Side-chain substitutions in a minibinder against a polyketide cyclase

The target, a polyketide cyclase from Intrasporangiaceae: MITSTSTSTAHIERLWSLVSDVGRWPEMLPTFTSVRALGPGVPGGPLELGSRFEVRQPALAKAVWTVTDCQPERRFTWVACSLGVATAATHEITTDGGGCRLELTLDWSGPLAPLVRRVYGARAARMLEVEANTFAHRAQSA

The starting binder: MSAEEILEKLRKFFEERMGENEDKSLEEKLEIFFEVYALVNEAIEDSGGSEEFKRLAQDFFMEVGKGLARRMKQ

Predicted complex (target, then binder):
Amino acid sequence: MITSTSTSTAHIERLWSLVSDVGRWPEMLPTFTSVRALGPGVPGGPLELGSRFEVRQPALAKAVWTVTDCQPERRFTWVACSLGVATAATHEITTDGGGCRLELTLDWSGPLAPLVRRVYGARAARMLEVEANTFAHRAQSA
Amino acid sequence: MSAEEILEKLRKFFEERMGENEDKSLEEKLEIFFEVYALVNEAIEDSGGSEEFKRLAQDFFMEVGKGLARRMKQ
Repeated sequence: MITSTSTSTAHIERLWSLVSDVGRWPEMLPTFTSVRALGPGVPGGPLELGSRFEVRQPALAKAVWTVTDCQPERRFTWVACSLGVATAATHEITTDGGGCRLELTLDWSGPLAPLVRRVYGARAARMLEVEANTFAHRAQSA
Repeated sequence: MSAEEILEKLRKFFEERMGENEDKSLEEKLEIFFEVYALVNEAIEDSGGSEEFKRLAQDFFMEVGKGLARRMKQ
């Protein structure tokens, strides 16, 4: 499991407003090329349990992520399944002093997970670090 | 073309890129593995591939991937 943390002087509500706005991540994060909301209902609507997104990231294969846990202003988890690998990523916000702390986790499971960790582990760790720091910093610029 | 025929073509394509003998490094083999893996995953996403095809593709990548995983431990 890969973990990255960053702290922010922003209120939790502000940081959550950035983290939960998945459709706009390509505008915020250099690690995302595009994000497209899938499924019935409202494109670009609020982040909910069961929401699905088609995601493109630099030098990575296209993936479809499904929200499997969503606790507004606290955390969400989404999962992408591909052949022999399930990838789970969590985005959790907690209070920290007068501000908040963002913790990002990434975990691979399944029979091909050892290969994924070997090939992508270091890159994924760097990407999580960039994402956590970018969200925390952007939240401070209201 | 049937799912089995497509997978046999992918298997042959993969083996050709890997070479008949172990003349490539483990890192090169892993790169080729994930290149083919990405192509097949995208094809499944685009075509809406049958559950049978998805299962056969998974079995193929599991067979090859486990062999590479054993080599990583050596």

The site combines a largely hydrophobic helical stretch of the target (Leu112 to Tyr120), a loop bearing Leu83, and strand residues including Lys62, Val64 and Ser82. The binder meets it with helices 2 and 3. All structures and outcomes here are model predictions, not experimental results. Each candidate is built on and compared with the template, the best design so far.

Candidate 1. Binder Ala38, which grazes target Ala61, changes to Ser, and Asp46, salt-bridged to target Lys62, changes to Glu. With both in place, the binder is predicted to roughly match the template, which is kept. Ser38 still grazes Ala61, while Glu46 finds no steady partner, suggesting that this salt bridge is dispensable.

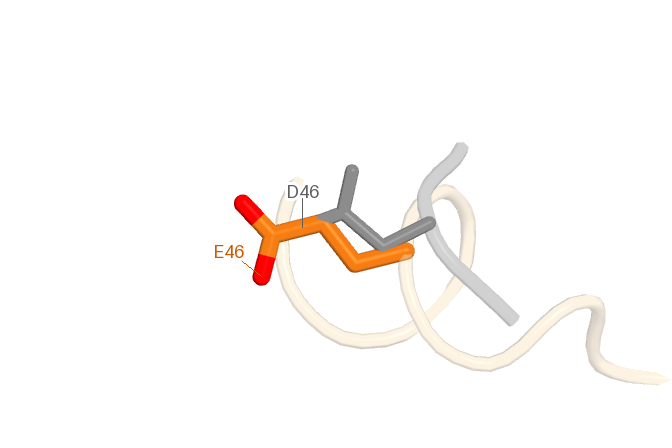
Asp46 to Glu, with no target residue near enough to draw; close-ups show old side chains in gray, new ones in orange and target residues in blue. Here and below, any dashes link polar atoms that lie close in one sampled model; a bond that most other predictions lack is treated as absent in the text.

Candidate 2. The substitutions are Glu45 to Arg and Gln58 to Asn. Glu45 brushes target Lys62 and Val64; Gln58 brushes Leu83 and Gly84. The predicted consequence is weakened binding. No reliable pose emerges. Arg beside Lys62 might be repelled, but neither change is tested alone.

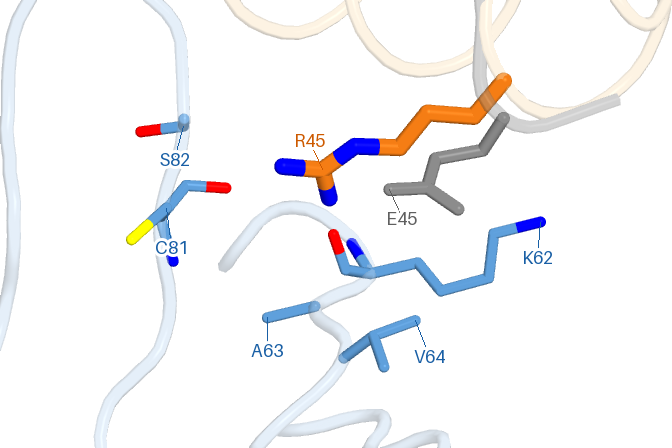
Glu45 to Arg, overlaid on the earlier pose near target Lys62, Ala63 and Val64.

Candidate 3. Phe34, packed against target Leu115, Val116, Val119 and Tyr120, becomes Ile, and the peripheral Gln58 becomes Arg. The prediction places this pair below the template. Its placement on the target is uncertain. Ile may be too short to fill the aromatic ring's patch, though Arg58 could also contribute.

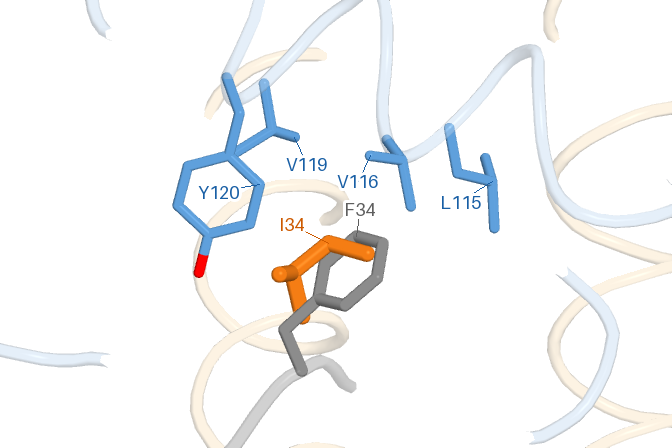
Phe34 to Ile, with target Leu115, Val116, Val119 and Tyr120.

Candidate 4. Ala69 in helix 3, which only just reaches target Leu115, becomes Ile. Modelled engagement of the target intensifies greatly, and this becomes the template. Ile69 packs against Pro114 and Leu115, probably burying hydrophobic surface that a methyl group leaves uncovered. Elsewhere, binder Glu42 gains a salt bridge to target Arg56, and binder Phe33 leaves Leu112.

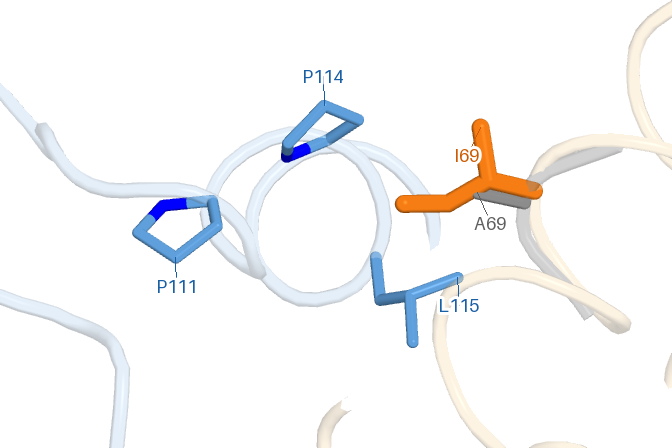
Ala69 to Ile, with target Pro111, Pro114 and Leu115.

Candidate 5. Val40 changes to Ala and Glu45 to Gln; the old residues graze target Leu83 and Val64, respectively. The pair appears beneficial to predicted binding and is carried forward. Ala40 still skims Leu83, and Gln45 lightly touches Lys62, Ala63 and Val64. Such faint contacts do not explain the gain.

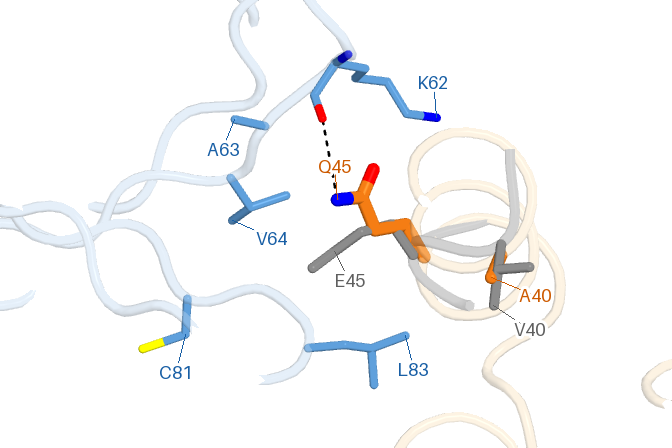
Glu45 to Gln and Val40 to Ala, with target Lys62, Ala63, Val64 and Leu83.

Candidate 6. The substitutions are Tyr37 to Arg and Phe61 to Glu. Both rings rest on target Leu83, and Tyr37 also packs against Ser82 and hydrogen-bonds to it and to the Leu83 backbone. In the model, this variant seems to bind far less strongly than the template. It has no dependable pose, plausibly because charged groups make poor partners for a leucine.

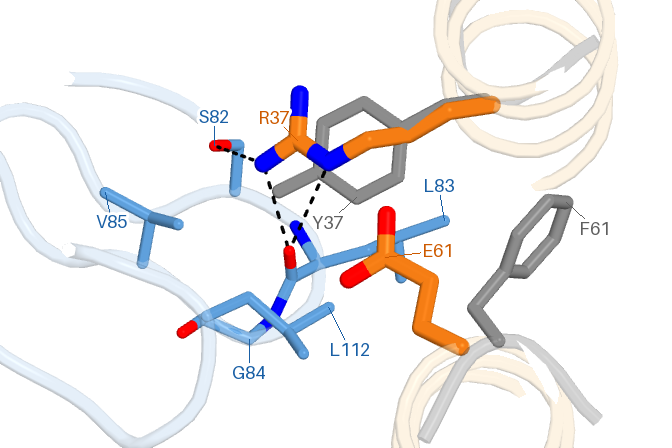
Tyr37 to Arg and Phe61 to Glu, with target Ser82, Leu83 and Leu112.

Candidate 7. Gly65, in slight contact with target Leu112 and Leu115, becomes Ala. With Ala in place, the binder is predicted to underperform the template. The methyl adds no real packing, and although binder Leu30 and Tyr37 gain contacts, Ile69 loses Leu112 and Pro114. Glycine may let helix 3 sit closer.

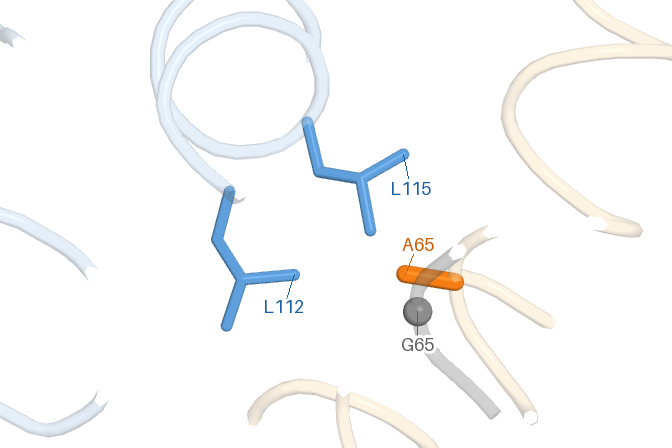
Gly65 to Ala, with target Leu112 and Leu115.

Candidate 8. Tyr37, hydrogen-bonded to target Ser82 and the Leu83 backbone, becomes Gln. The computed consequence is greatly weakened binding. Gln37 packs against Leu83 but makes neither bond; binder Asn41 also loses its bond to that backbone, and Ile44 its packing on Leu83. A flexible amide apparently cannot hold the loop as the ring does.

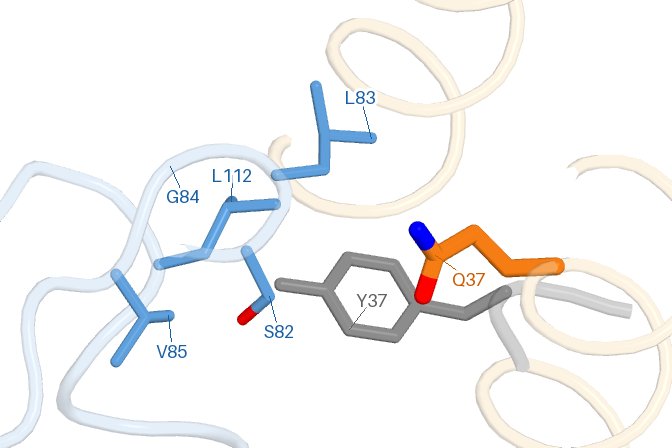
Tyr37 to Gln, with target Ser82, Leu83 and Gly84.

Candidate 9. Tyr37 changes to Phe, removing only the hydroxyl that bonds to the target. The prediction ranks it far below the template. The ring still packs against Ser82 and Leu83, but the hydrogen bonds vanish and binder Asn41 leaves Ser82. Packing alone seems insufficient here.

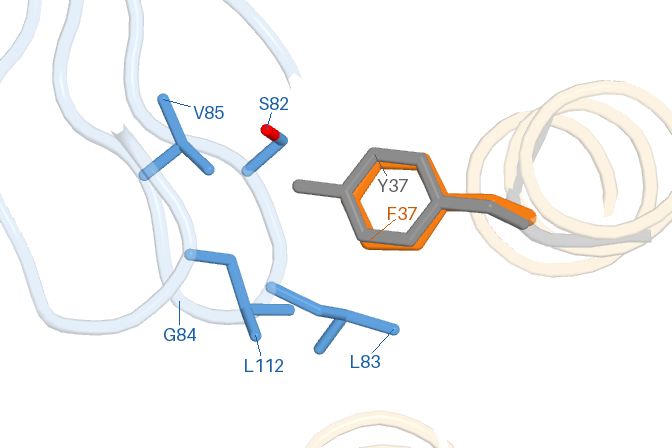
Tyr37 to Phe, with target Ser82, Leu83 and Gly84.

Candidate 10. Gly65, lying near target Leu112 and Leu115, becomes Phe, and Ile69, packed on those leucines and Pro114, becomes Thr. Predicted engagement wanes sharply. Phe65 takes over that surface, Thr69 has no stable contact, and binder Phe34 loses Leu115 and Val116. Crowding at 65, lost hydrophobic bulk at 69, or both may be responsible.

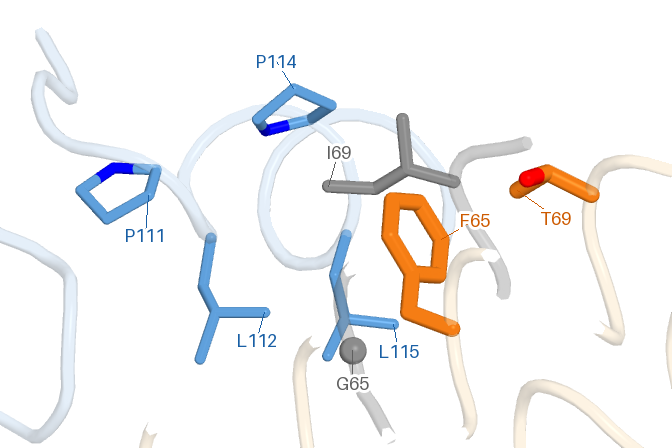
Gly65 to Phe and Ile69 to Thr, with target Leu112, Pro114 and Leu115.

Candidate 11. Glu27, salt-bridged to target Arg118, becomes Asn, while Ala40, at the edge of Leu83, returns to Val. The combination appears detrimental to modelled binding. Asn27 keeps only a hydrogen bond to Arg118, and Val40 hardly touches Leu83. Losing the charge pair is a plausible cause, although the reversion may matter too.

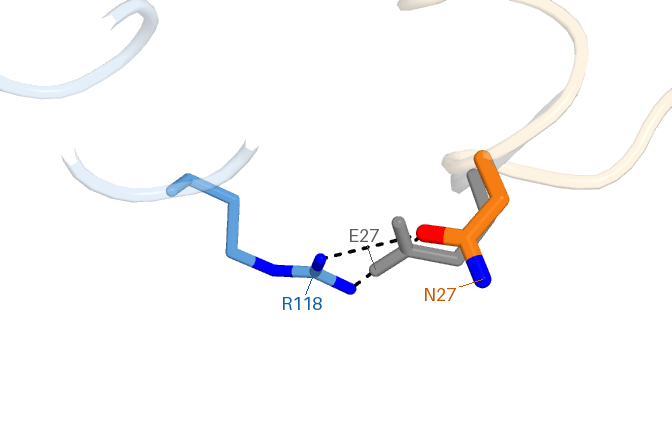
Glu27 to Asn, with target Arg118.

Candidate 12. Ile44, packed against target Leu83, becomes Met. It seems that this variant binds less strongly than the template in the model. Met44 reaches the same leucine, so contacts leave the drop unexplained; the stiffer, branched Ile may simply fit better.

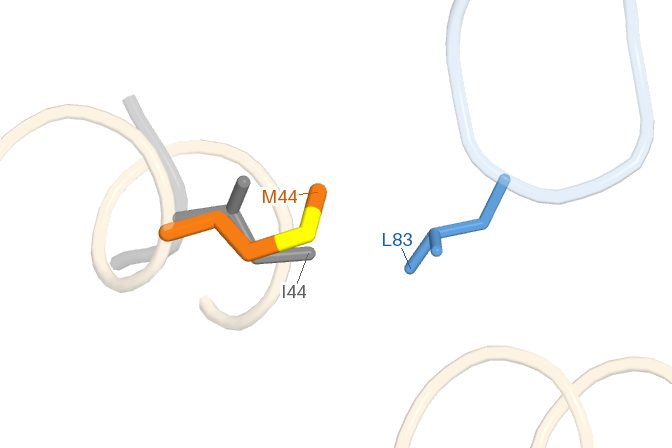
Ile44 to Met, with target Leu83.

Candidate 13. Phe61, another partner of target Leu83, becomes Leu. With this substitution, the binder is expected to underperform the template. Leu61 keeps the contact, but binder Asn41 slips off Ser82. The smaller side chain may support the target loop less well.

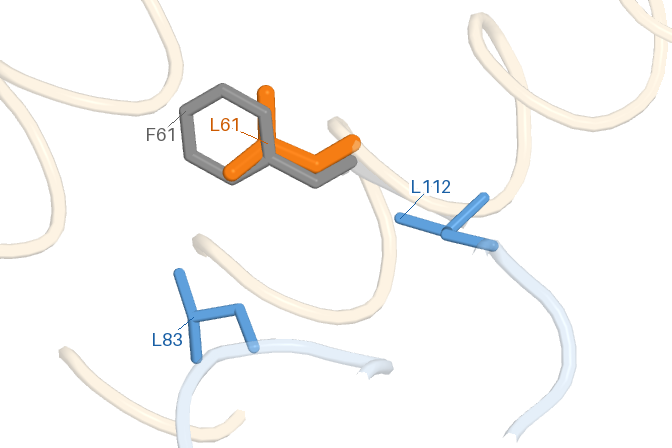
Phe61 to Leu, with target Leu83 and Leu112.

Candidate 14. The same Phe61, against target Leu83, changes to Tyr. The predicted consequence is much weaker binding. The model settles on no trustworthy pose. Since only a hydroxyl is added, this hydrophobic spot probably lacks room or a partner for it.

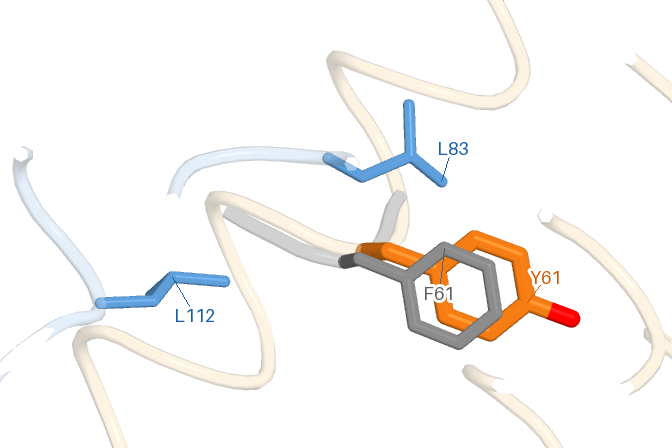
Phe61 to Tyr, with target Leu83 and Leu112.

Candidate 15. The substitutions are Leu68 to Trp and Met72 to Val. Both old residues pack on target Leu115, and Met72 also on Pro114 and Arg118. The computed ranking puts the pair below the template. Trp68 finds no new partner. Val72 adds a backbone hydrogen bond to Arg118 but loses Pro114, and Ile69 loses Leu112, suggesting a poorer fit along helix 3.

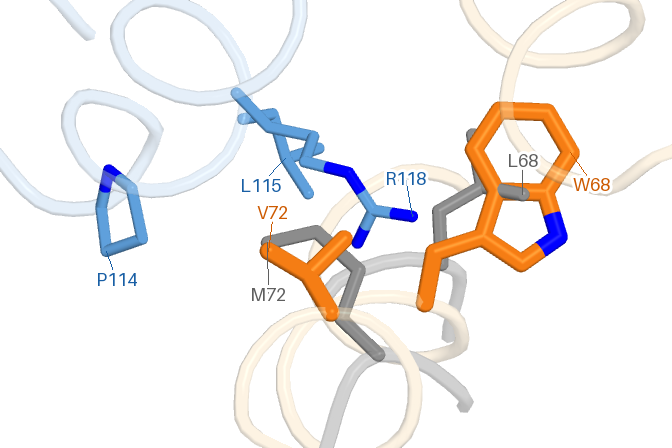
Leu68 to Trp and Met72 to Val, with target Pro114, Leu115 and Arg118.

Candidate 16. Leu30, resting on target Val119, becomes Met, and Phe34, spanning Leu115, Val116, Val119 and Tyr120, becomes Tyr. Modelled engagement wanes. Met30 shifts to Arg118, while Tyr34 retains only the valines. Reduced coverage of the hydrophobic helix is a likely reason, with neither substitution isolated.

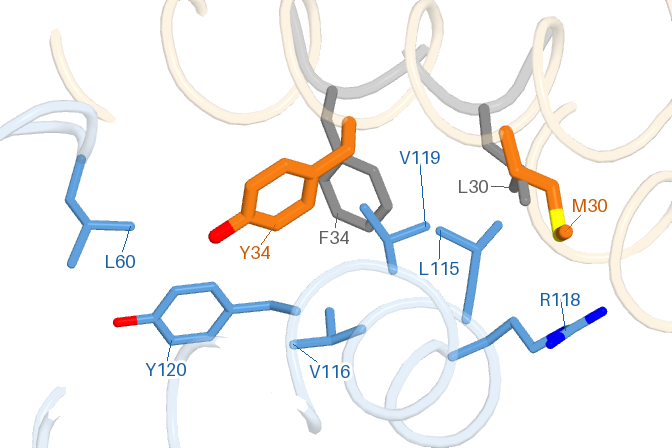
Leu30 to Met and Phe34 to Tyr, with target Leu115, Val116, Arg118, Val119 and Tyr120.

Candidate 17. Asn41 changes to Tyr and Gln45 to Trp. Asn41 packs on target Ser82 and Leu83 and bonds to the Leu83 backbone; Gln45 skims Lys62 to Val64. The pair appears highly detrimental to predicted binding. Tyr41 merely grazes Lys62, Trp45 holds no lasting contact, and binder Ile44, Met62 and Leu68 lose packing. The rings may be too bulky here.

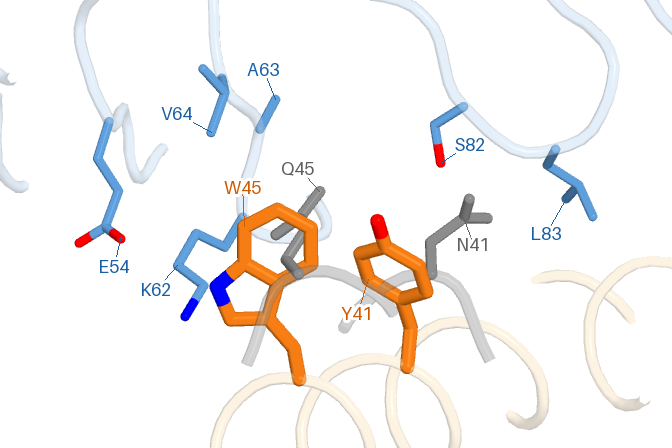
Asn41 to Tyr and Gln45 to Trp, with target Lys62, Val64, Ser82 and Leu83.

Candidate 18. Glu42, which in the current template only brushes target Lys62, becomes Tyr. This variant seems to bind far less strongly in the prediction. No convincing pose is found. So light a contact hardly explains this, though lost attraction to the target's basic residues or added bulk might.

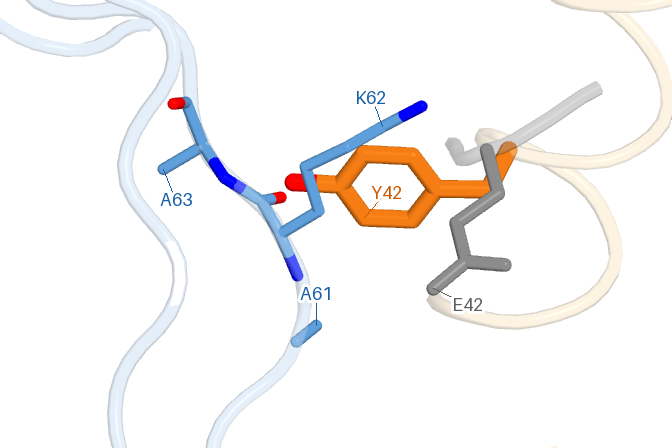
Glu42 to Tyr, overlaid on the earlier pose near target Ala61, Lys62 and Ala63.

Candidate 19. Glu27, paired with target Arg118, becomes Asp, and Tyr37, bonded to Ser82 and the Leu83 backbone, becomes His. With both in place, the binder is predicted to outperform the template and replaces it. Asp27 preserves the salt bridge. His37 gives up Ser82 but keeps the backbone bond that Gln and Phe lack, suggesting that this bond matters more. Binder Leu30 gains Leu115 and Phe33 gains Leu112, which Ile69 loses. Neither substitution can take sole credit.

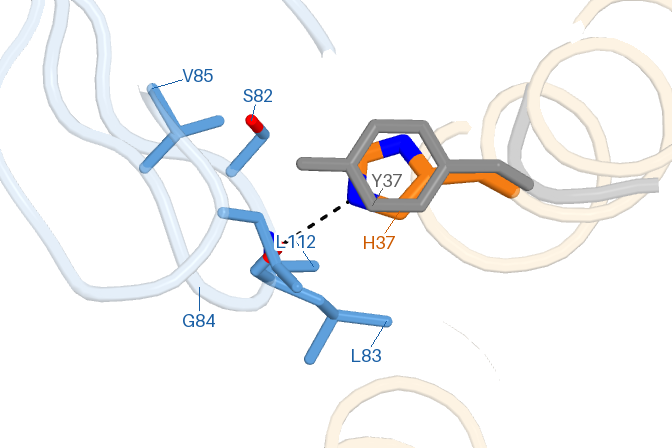
Tyr37 to His, with target Ser82, Leu83 and Gly84.

The best design overall carries Glu27 to Asp, Tyr37 to His, Val40 to Ala, Glu45 to Gln and Ala69 to Ile. It is predicted to bind far better than the start, with a confidently modelled interface.

Its sequence: MSAEEILEKLRKFFEERMGENEDKSLDEKLEIFFEVHALANEAIQDSGGSEEFKRLAQDFFMEVGKGLIRRMKQ

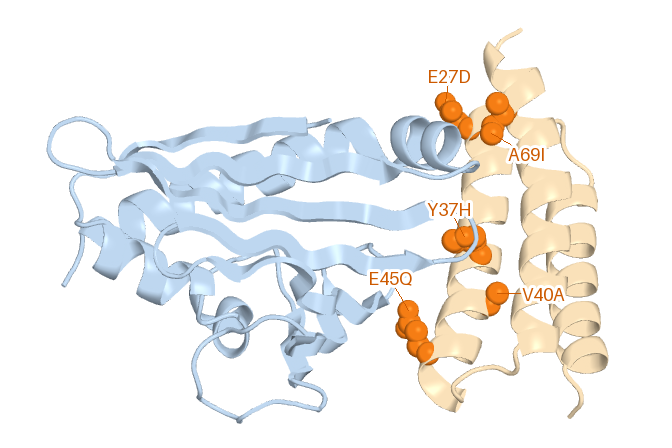
The final complex, with the target in pale blue, the binder in pale orange and side chains that differ from the start as orange spheres.

Against the target's helical stretch, the predictions favor hydrophobic cover from binder Leu30, Phe33, Phe34, Met62, Leu68, Met72 and especially Ile69, with glycine at 65 and an acidic residue at 27 facing target Arg118. Around target Leu83 they favor Phe61 and Ile44 for packing, and hydrogen bonds to the backbone from Asn41 and a polar ring, His or Tyr, at 37. Near target Lys62 they favor keeping binder Glu42 and Gln45. They disfavor added bulk at 65, large aromatics at 41, 42 and 45, a hydroxyl or smaller side chain at 61, and residues at 37 that miss the backbone bond. Preferences drawn from paired substitutions are the least certain.